Side-chain changes in a minibinder for a bacterial cytochrome c domain

The starting design is a helical minibinder of 65 residues that rests its second and third helices against a bacterial cytochrome c domain-containing protein.

Target: MYLFYESEEIFMKKLTMYALLATSSLLASHSALAAGDKDKGKQLFQICANCHGEKARGNSDTKAPQLAGQYDWYLITQLKNFKAGIRGSDPKDINGATMRPMAMTLADDQAIEDVVAYITSMKPVKH

Starting binder: MEELIERLKNAKAGMGRAIALALELFMKQYKGASEERRRRIIESMALLMRIGRRILEEEEAEANQ

Folding the sequences together gives this model.
């Protein structure tokens, strides 16, 4: 199917406009996570501290592991897995089934980045 | 809901206090959430309320021994 051509001057302006719109759309749609904000992470961690301890050093009574000293990429992956139900969906996994709704308090990926930045700022202890 | 939250804040187990704080946070998030997120919040709150009531029942049973 053949379309009628406009003048070459108008065609070049349309092409330039499409290129500008395409680059604007790519820039506008390119959303990157900001680096974790430790101050927001501290606020988010208050719920976690009730089981993991104020310094994220764990608590065997609640079966909450030490998180301080853990790799940030591992913490991020596990929180995403809990939220997605990859972890914590089997009722036989009592501790995972409890952890999953706690992970759901982190509303988005930025909240995960923030709490992980705070956790990894704390120093572990040897158990 | 408010009564359950207040009892959980005073629970002996740290899990009870964690549940109370999570329930409060979900209530704040609910108002601004998308429809899909609202459904997930309700599901999470329902589970936490069930766990929370069990914790309080267990603590009351121990107190009556």
């Amino acid at each position: 199917m053949y379309l009628f051509y406009e003048s070459e001057e108008i065609f070049m302006k349309k092409l330039t406009m499409y290129a500008l719109l395409a680059t604007s759309s790519l820039l506008a749609s390119h959303s990157a996570l900001a680096a974790g904000d430790k101050d927001k992470g501290k606020q988010l961690f208050q719920i976690c501290a009730n089981c993991h301890g104020e310094k994220a050093r764990g608590n065997s009574d609640t079966k909450a592991p030490q998180l301080a000293g853990q790799y940030d990429w591992y913490l991020i992956t596990q929180l995403k897995n809990f939220k997605a139900g990859i972890r914590g969906s089997d009722p036989k996994d009592i501790n995972g089934a409890t952890m999953r709704p706690m992970a759901m308090t982190l509303a988005d990926d930025q909240a995960i980045e923030d709490v992980v930045a705070y956790i990894t700022s704390m120093k572990p202890v040897k158990h | 809901m408010e009564e359950l939250i207040e009892r959980l804040k005073n629970a002996k187990a740290g899990m009870g206090r964690a549940i109370a704080l999570a329930l409060e946070l979900f209530m704040k998030q609910y108002k601004g959430a998308s429809e899909e997120r609202r459904r997930r919040i309700i599901e999470s709150m329902a589970l936490l309320m069930r766990i929370g009531r069990r914790i309080l029942e267990e603590e009351e049973a121990e107190a009556n021994q």

From the binder's second helix, Met15 lies against the target's Cys51 and Thr98, Arg17 and Ala18 against Asn50, and Leu21 against Ile47. Binder residues Leu25, Phe26 and Gln29 gather around target Thr105. From the third helix, Arg37 and Arg40 meet target Met104, while Leu47 and Leu48 cover target Pro101.

All structures and binding effects described here come from computer prediction, not from laboratory measurement. Each variant is compared with its parent, the best design up to that point.

1. What do Met15Ile and Leu25Val do in the second helix? Predicted affinity stays about the same, so the parent is kept. Ile15 sits on the target's Cys51 and Thr98 as methionine did, and Val25 holds on to target Thr105 while also touching Ile47. These branched, nonpolar replacements seem to do much the same job as the originals.

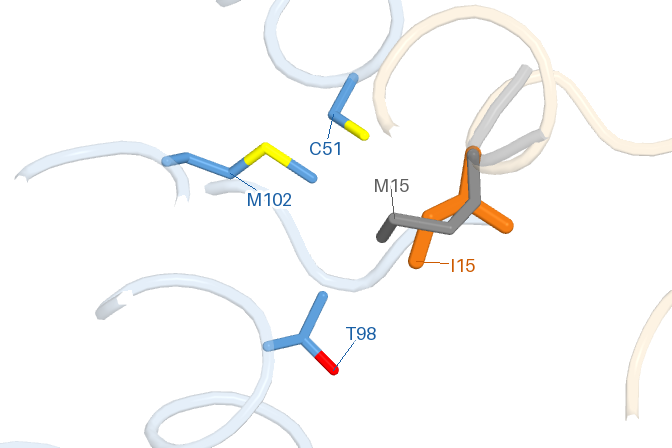
Met15Ile beside target Cys51, Thr98 and Met102, with the old side chain in gray, the new one in orange and target residues in blue. Dashes in these pictures mark polar contacts in a single prediction; the description keeps to bonds found in a majority of the models.

2. Does Ala11Ser, in a binder loop, make a difference? It is predicted to improve binding, and this variant becomes the parent. Neither alanine nor serine has a lasting contact with the target, so the interface offers no explanation. The added hydroxyl might suit the loop's shape or its exposure to water.

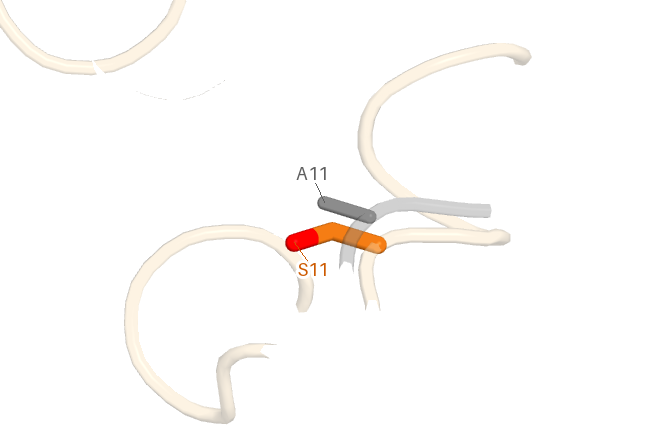
Ala11Ser, with no target residue near enough to be drawn.

3. How does Leu25Met fare in the second helix? Predicted affinity decreases, and leucine stays. In the parent, Leu25 lies against the target's Ile47 and Thr105; methionine keeps Ile47 but trades Thr105 for Gln46. Binder Ile51 also gains a contact with target Thr98. The longer side chain may fit this spot less comfortably.

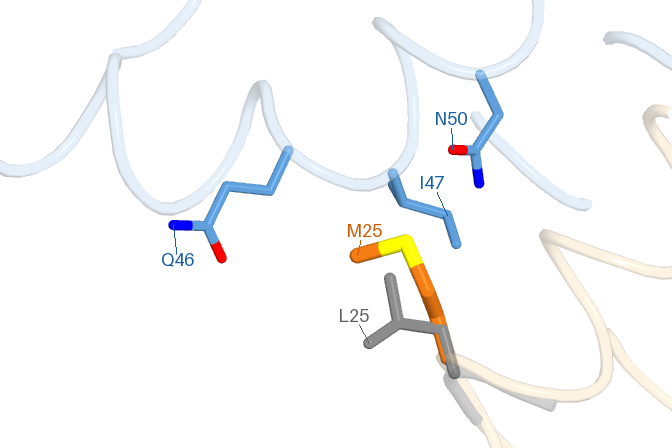
Leu25Met near target Gln46, Ile47 and Asn50, with the old binder laid onto the new pose.

4. What follows from Ile19Arg, in the same helix? The change is expected to reduce affinity and is dropped. Ile19 only grazes target Met102, whereas arginine packs against it and hydrogen-bonds to Thr98. Binder Met15 and Ala22 gain contacts too, but Leu25 loses target Ile47. The cost of placing a charge beside a nonpolar methionine may outweigh the new hydrogen bond.

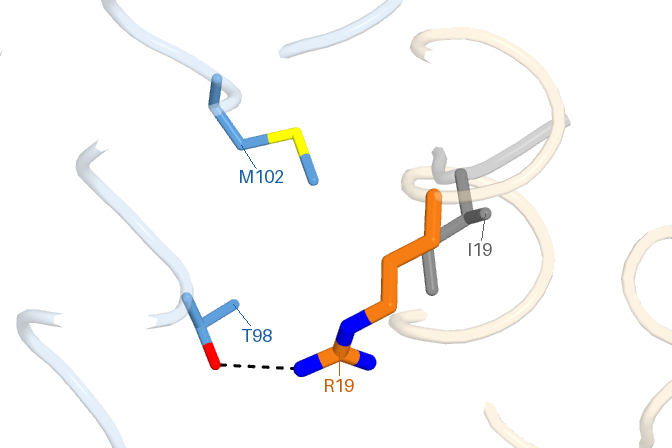
Ile19Arg with target Thr98 and Met102.

5. What about Ala18Val, one position earlier? It is predicted to destabilize the complex severely, so alanine stays. Ala18 rests against target Asn50, but with valine the binder has no reliable placement. The helix probably passes too close to the target here to fit a branched side chain.

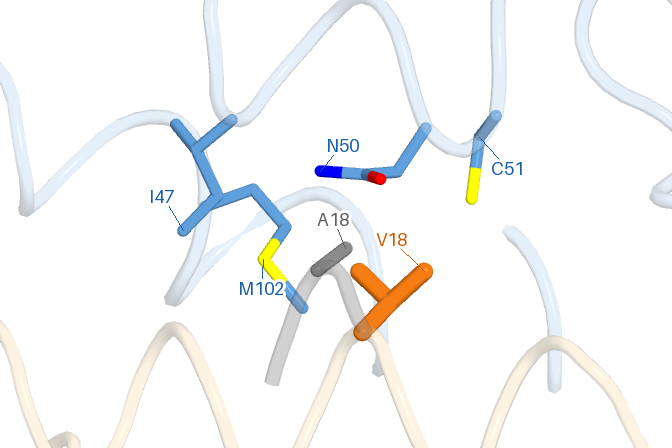
Ala18Val among target Ile47, Asn50, Cys51 and Met102.

6. How does the second helix respond to Leu25Tyr? Predicted affinity decreases sharply, and the parent stands. Leucine touches the target's Ile47 and Thr105, while the tyrosine variant yields no trustworthy docked structure. Taken with the methionine result, this suggests little room for anything longer or bulkier than leucine.

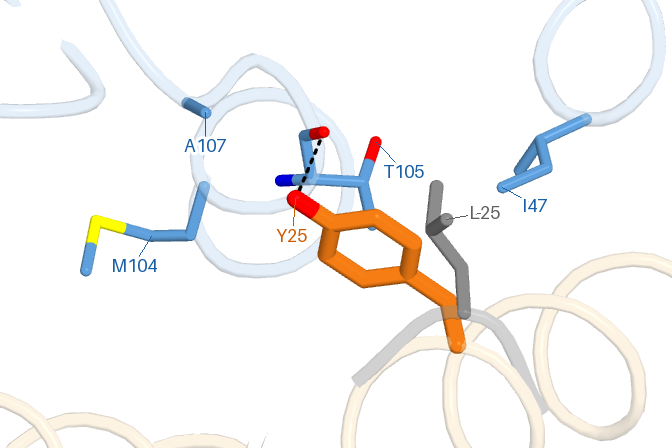
Leu25Tyr near target Ile47, Met104 and Thr105.

7. What happens with Ala22Arg in the second helix and Leu47Lys in the third? The pair is predicted to impair binding greatly and is discarded. Ala22 just brushes the target's Ile47, Met102 and Thr105, and Leu47 covers Pro101; afterward, the binder's position is uncertain. Both changes bring long, charged side chains to largely nonpolar surfaces, and either could be responsible.

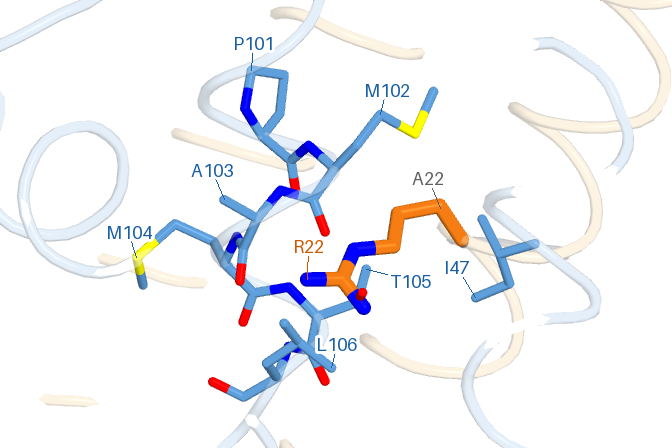
Ala22Arg near target Ile47, Met102 and Thr105, with the variant laid onto the parent's pose.

8. And Gln29Lys with Leu48Val, again one in each helix? A large decrease in affinity is predicted, and neither is kept. In the parent, Gln29 hydrogen-bonds to the backbone of target Thr105 and Leu48 leans on Pro101. The variant cannot be placed with confidence. Lysine may be a poor substitute for the amide, or valine may be too short.

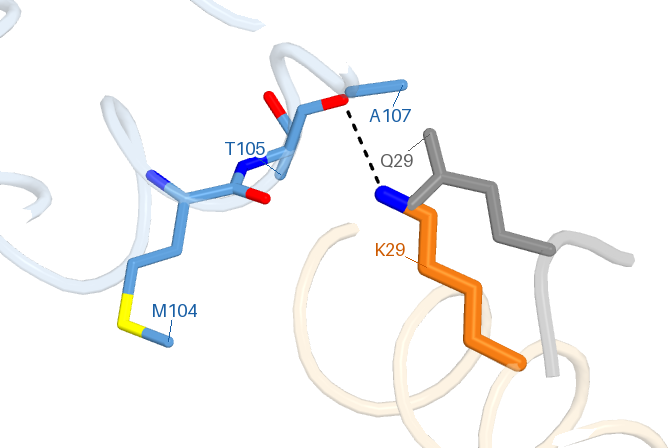
Gln29Lys beside target Met104, Thr105 and Ala107.

9. What comes of pairing Ile19Glu in the second helix with Arg40Leu in the third? Together they are expected to reduce affinity greatly, leaving the parent in place. Ile19 skims target Met102 and Arg40 lies on Met104, but the variant has no dependable binding arrangement. A charge at position 19 may again be unwelcome, though the leucine's part cannot be separated.

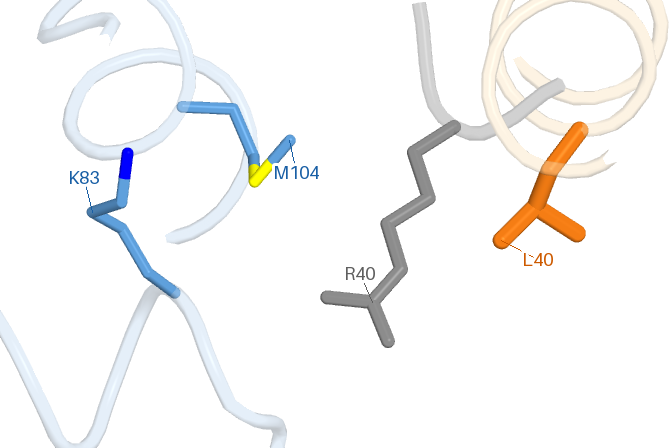
Arg40Leu near target Lys83 and Met104, with the variant laid onto the parent's pose.

10. How do Leu25Ala and Arg40Glu act together? Predicted affinity increases greatly, making this the new parent. Ala25 gives up target Thr105 and only brushes Ile47, while Glu40 packs against Met104 as arginine did. Alanine may relieve crowding, and glutamate may ease the concentration of positive charge around binder Arg37 and target Lys83. Neither change is tested alone, so the credit belongs to the pair.

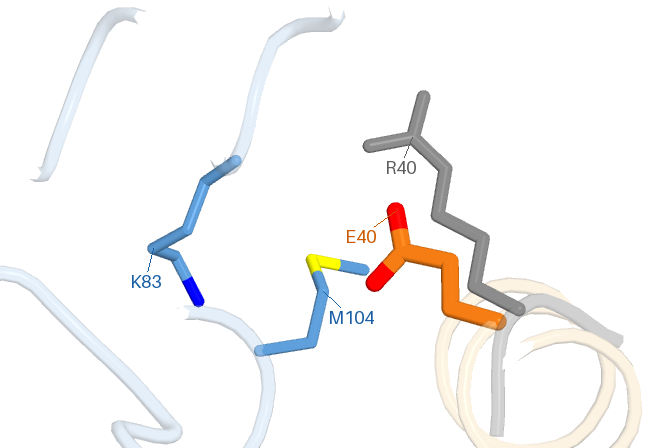
Arg40Glu with target Lys83 and Met104.

11. What is the effect of Arg17Thr and Gln29Phe, both in the second helix? They are predicted to destabilize the complex substantially and are set aside. Arg17 has only a glancing contact with target Asn50, and Thr17 has no steady partner. Phe29 lies against target Thr105, but its ring cannot make glutamine's backbone hydrogen bond, a plausible cause of the drop. The binder shifts, with Leu21 leaving target Ile47 and Leu48 reaching Met102.

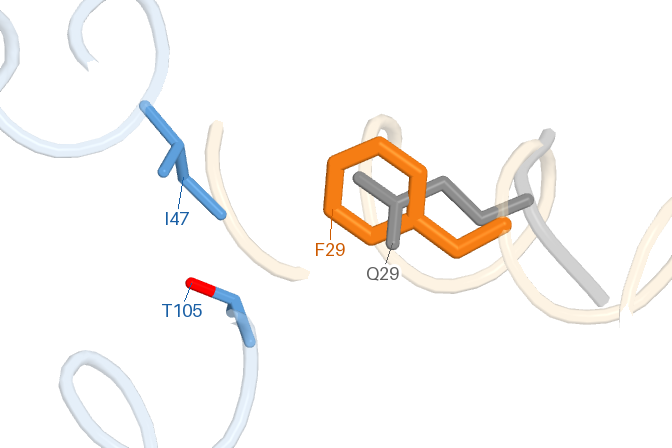
Gln29Phe near target Ile47 and Thr105, with the old binder laid onto the new pose.

12. Does Leu21Glu, midway along that helix, alter the picture? Predicted affinity is essentially unchanged, and leucine is retained. Its nonpolar contact with target Ile47 gives way to a hydrogen bond between Glu21 and target Asn50. The two interactions appear to be a roughly even trade.

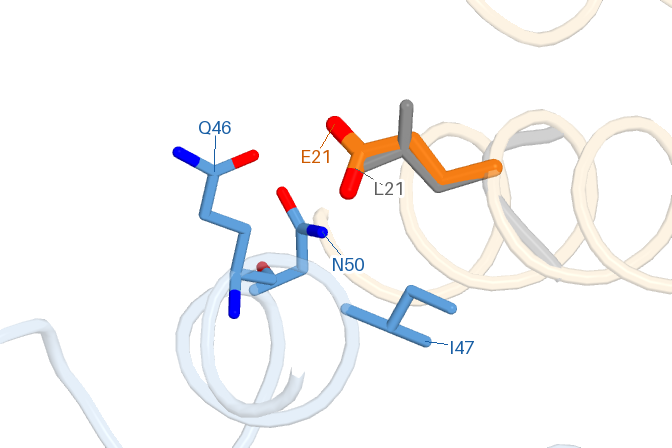
Leu21Glu beside target Gln46, Ile47 and Asn50.

13. What does Leu47Met do in the third helix? Binding is predicted to stay about level, so the parent carries on. Methionine covers target Pro101 as leucine does, and neighboring binder residue Leu48 adds a contact with Met102. The proline ring seems content with either nonpolar partner.

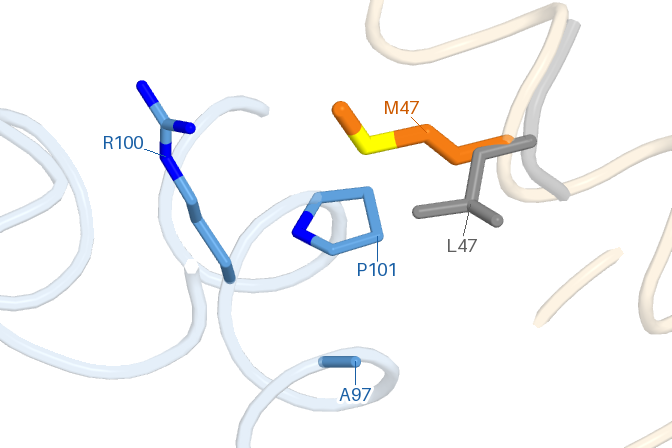
Leu47Met near target Ala97, Arg100 and Pro101.

14. Where do Leu21Lys and Glu40Met lead, one in each helix? Predicted affinity decreases steeply, and both are dropped. Position 21 moves from target Ile47 to Asn50, and position 40 from Met104 to Ala107. As the binder shifts, Ile19 and Phe26 find new contacts, but Met15 loses target Cys51, Ala18 loses Asn50 and Phe26 loses Met104. Both changes make the binder more positive, which might disturb its seating.

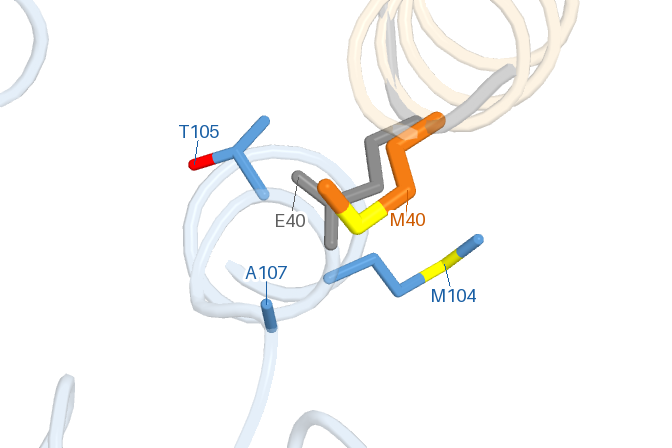
Glu40Met near target Met104, Thr105 and Ala107, with the old binder laid onto the new pose.

15. How does Arg17Thr fare alongside Leu47Val in the third helix? The combination is expected to enhance affinity and becomes the parent. Thr17 settles against target Asn50, which arginine only grazed, although Ala18 loses that contact. Val47 stays on target Pro101, and Leu48 gains Met102. Shorter side chains may let the surfaces fit more snugly, but their separate contributions are unknown. Since Thr17 is tolerated here, Gln29Phe looks the likelier problem in variant 11.

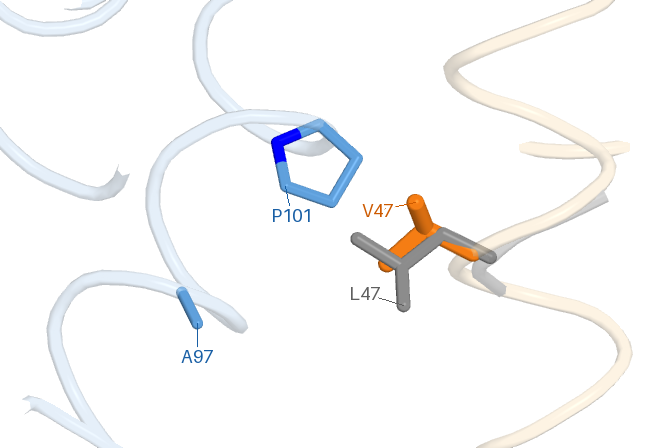
Leu47Val with target Ala97 and Pro101.

16. What results from Glu40Ile and Leu48Met, both in the third helix? They are predicted to impair binding severely and are not adopted. The parent has Glu40 on target Met104 and Leu48 on Pro101 and Met102, whereas the variant finds no convincing position. Losing the negative charge or the shape of leucine could each account for this.

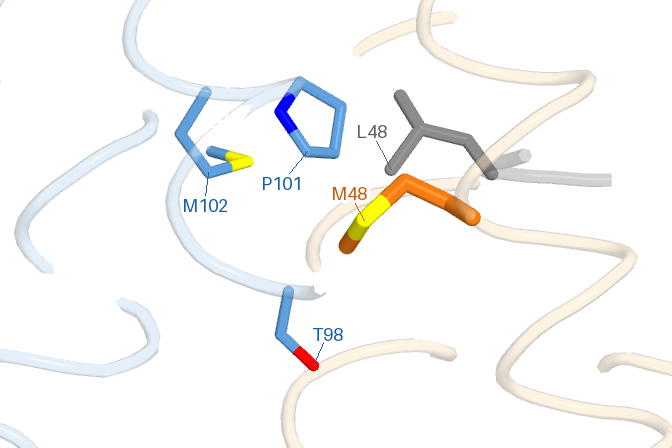
Leu48Met beside target Thr98, Pro101 and Met102.

17. What about Arg37Ser with Glu40Val, a turn apart in that helix? Predicted affinity decreases greatly, so the parent remains. Despite lying near the target's positive Lys83, Arg37 hydrogen-bonds to the Met104 backbone and packs against Ala107; serine makes no lasting contact. Val40 keeps target Met104, yet the binder slides. Ala18, Leu21 and Ala22 pick up new partners, while Met15, Thr17 and Leu21 lose target Cys51, Asn50 and Ile47, respectively. Arginine may be an anchor, though the loss of glutamate clouds that reading.

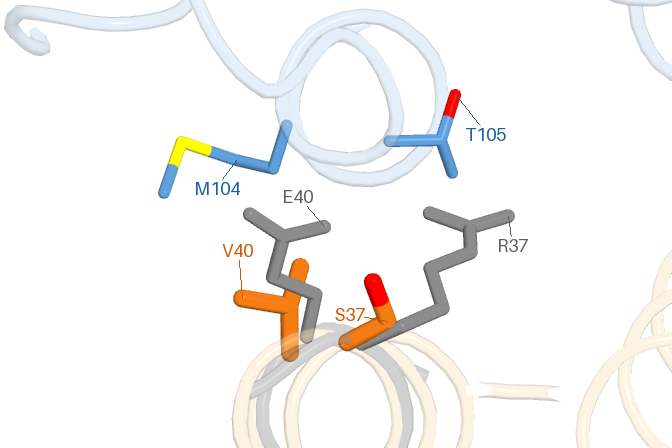
Arg37Ser and Glu40Val near target Met104 and Thr105, with the old binder laid onto the new pose.

18. What does Arg37Thr do by itself? It is predicted to destabilize the complex greatly and is not kept. With threonine, no reliable docked structure emerges. Arginine's reach to the backbone of target Met104 and to Ala107 appears to be worth more than any repulsion from Lys83.

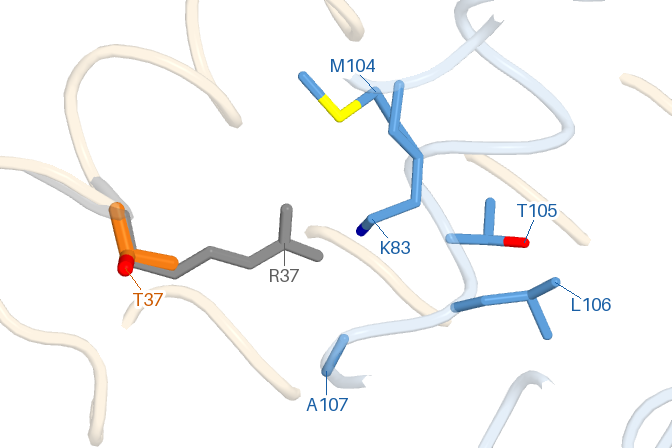
Arg37Thr near target Lys83, Met104 and Ala107, with the variant laid onto the parent's pose.

The best design overall is variant 15, which carries Ala11Ser, Arg17Thr, Leu25Ala, Arg40Glu and Leu47Val. Its interface is modelled with confidence, and its predicted affinity is far above that of the starting design.

Final binder: MEELIERLKNSKAGMGTAIALALEAFMKQYKGASEERRREIIESMAVLMRIGRRILEEEEAEANQ

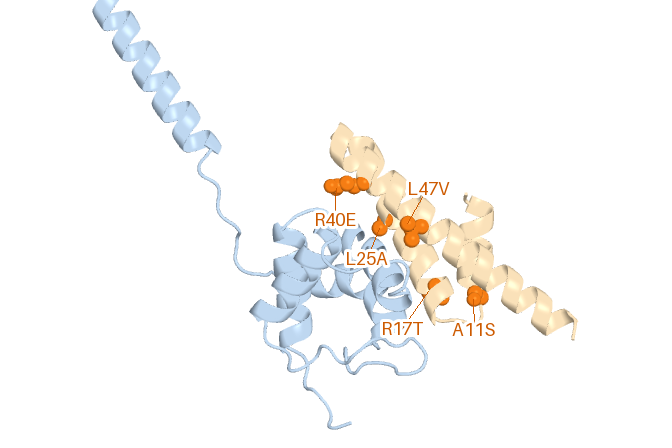
The final complex, with the target in pale blue, the binder in pale orange and side chains that differ from the start as orange spheres.

What does this target want? The predictions favor nonpolar packing along its helices, backed by hydrogen bonds to its backbone. Binder Met15 covers target Cys51 and Thr98, Phe26 covers Met104 and Thr105, and Val47, Leu48 and Ile51 line the patch formed by Thr98, Pro101 and Met102, with Ser44 also on Pro101. Position 47 accepts several nonpolar side chains, and position 21 takes either leucine against target Ile47 or glutamate bonded to Asn50. The backbone bonds come from binder Arg37 and Gln29. The case for keeping the long arginine is the clearer one, since Gln29 is only ever changed with another residue.

Elsewhere on the binder, the predictions favor serine at 11 and alanine at 18, along with two pairs: Ala25 with Glu40, and Thr17 with Val47. They argue against extra bulk at 18, long or aromatic side chains at 25, charge at 19 and short replacements at 37. Positive charge at 21, 22 or 47, nonpolar residues at 40 and substitutes for Leu48 also deserve caution, although that evidence comes entirely from paired changes.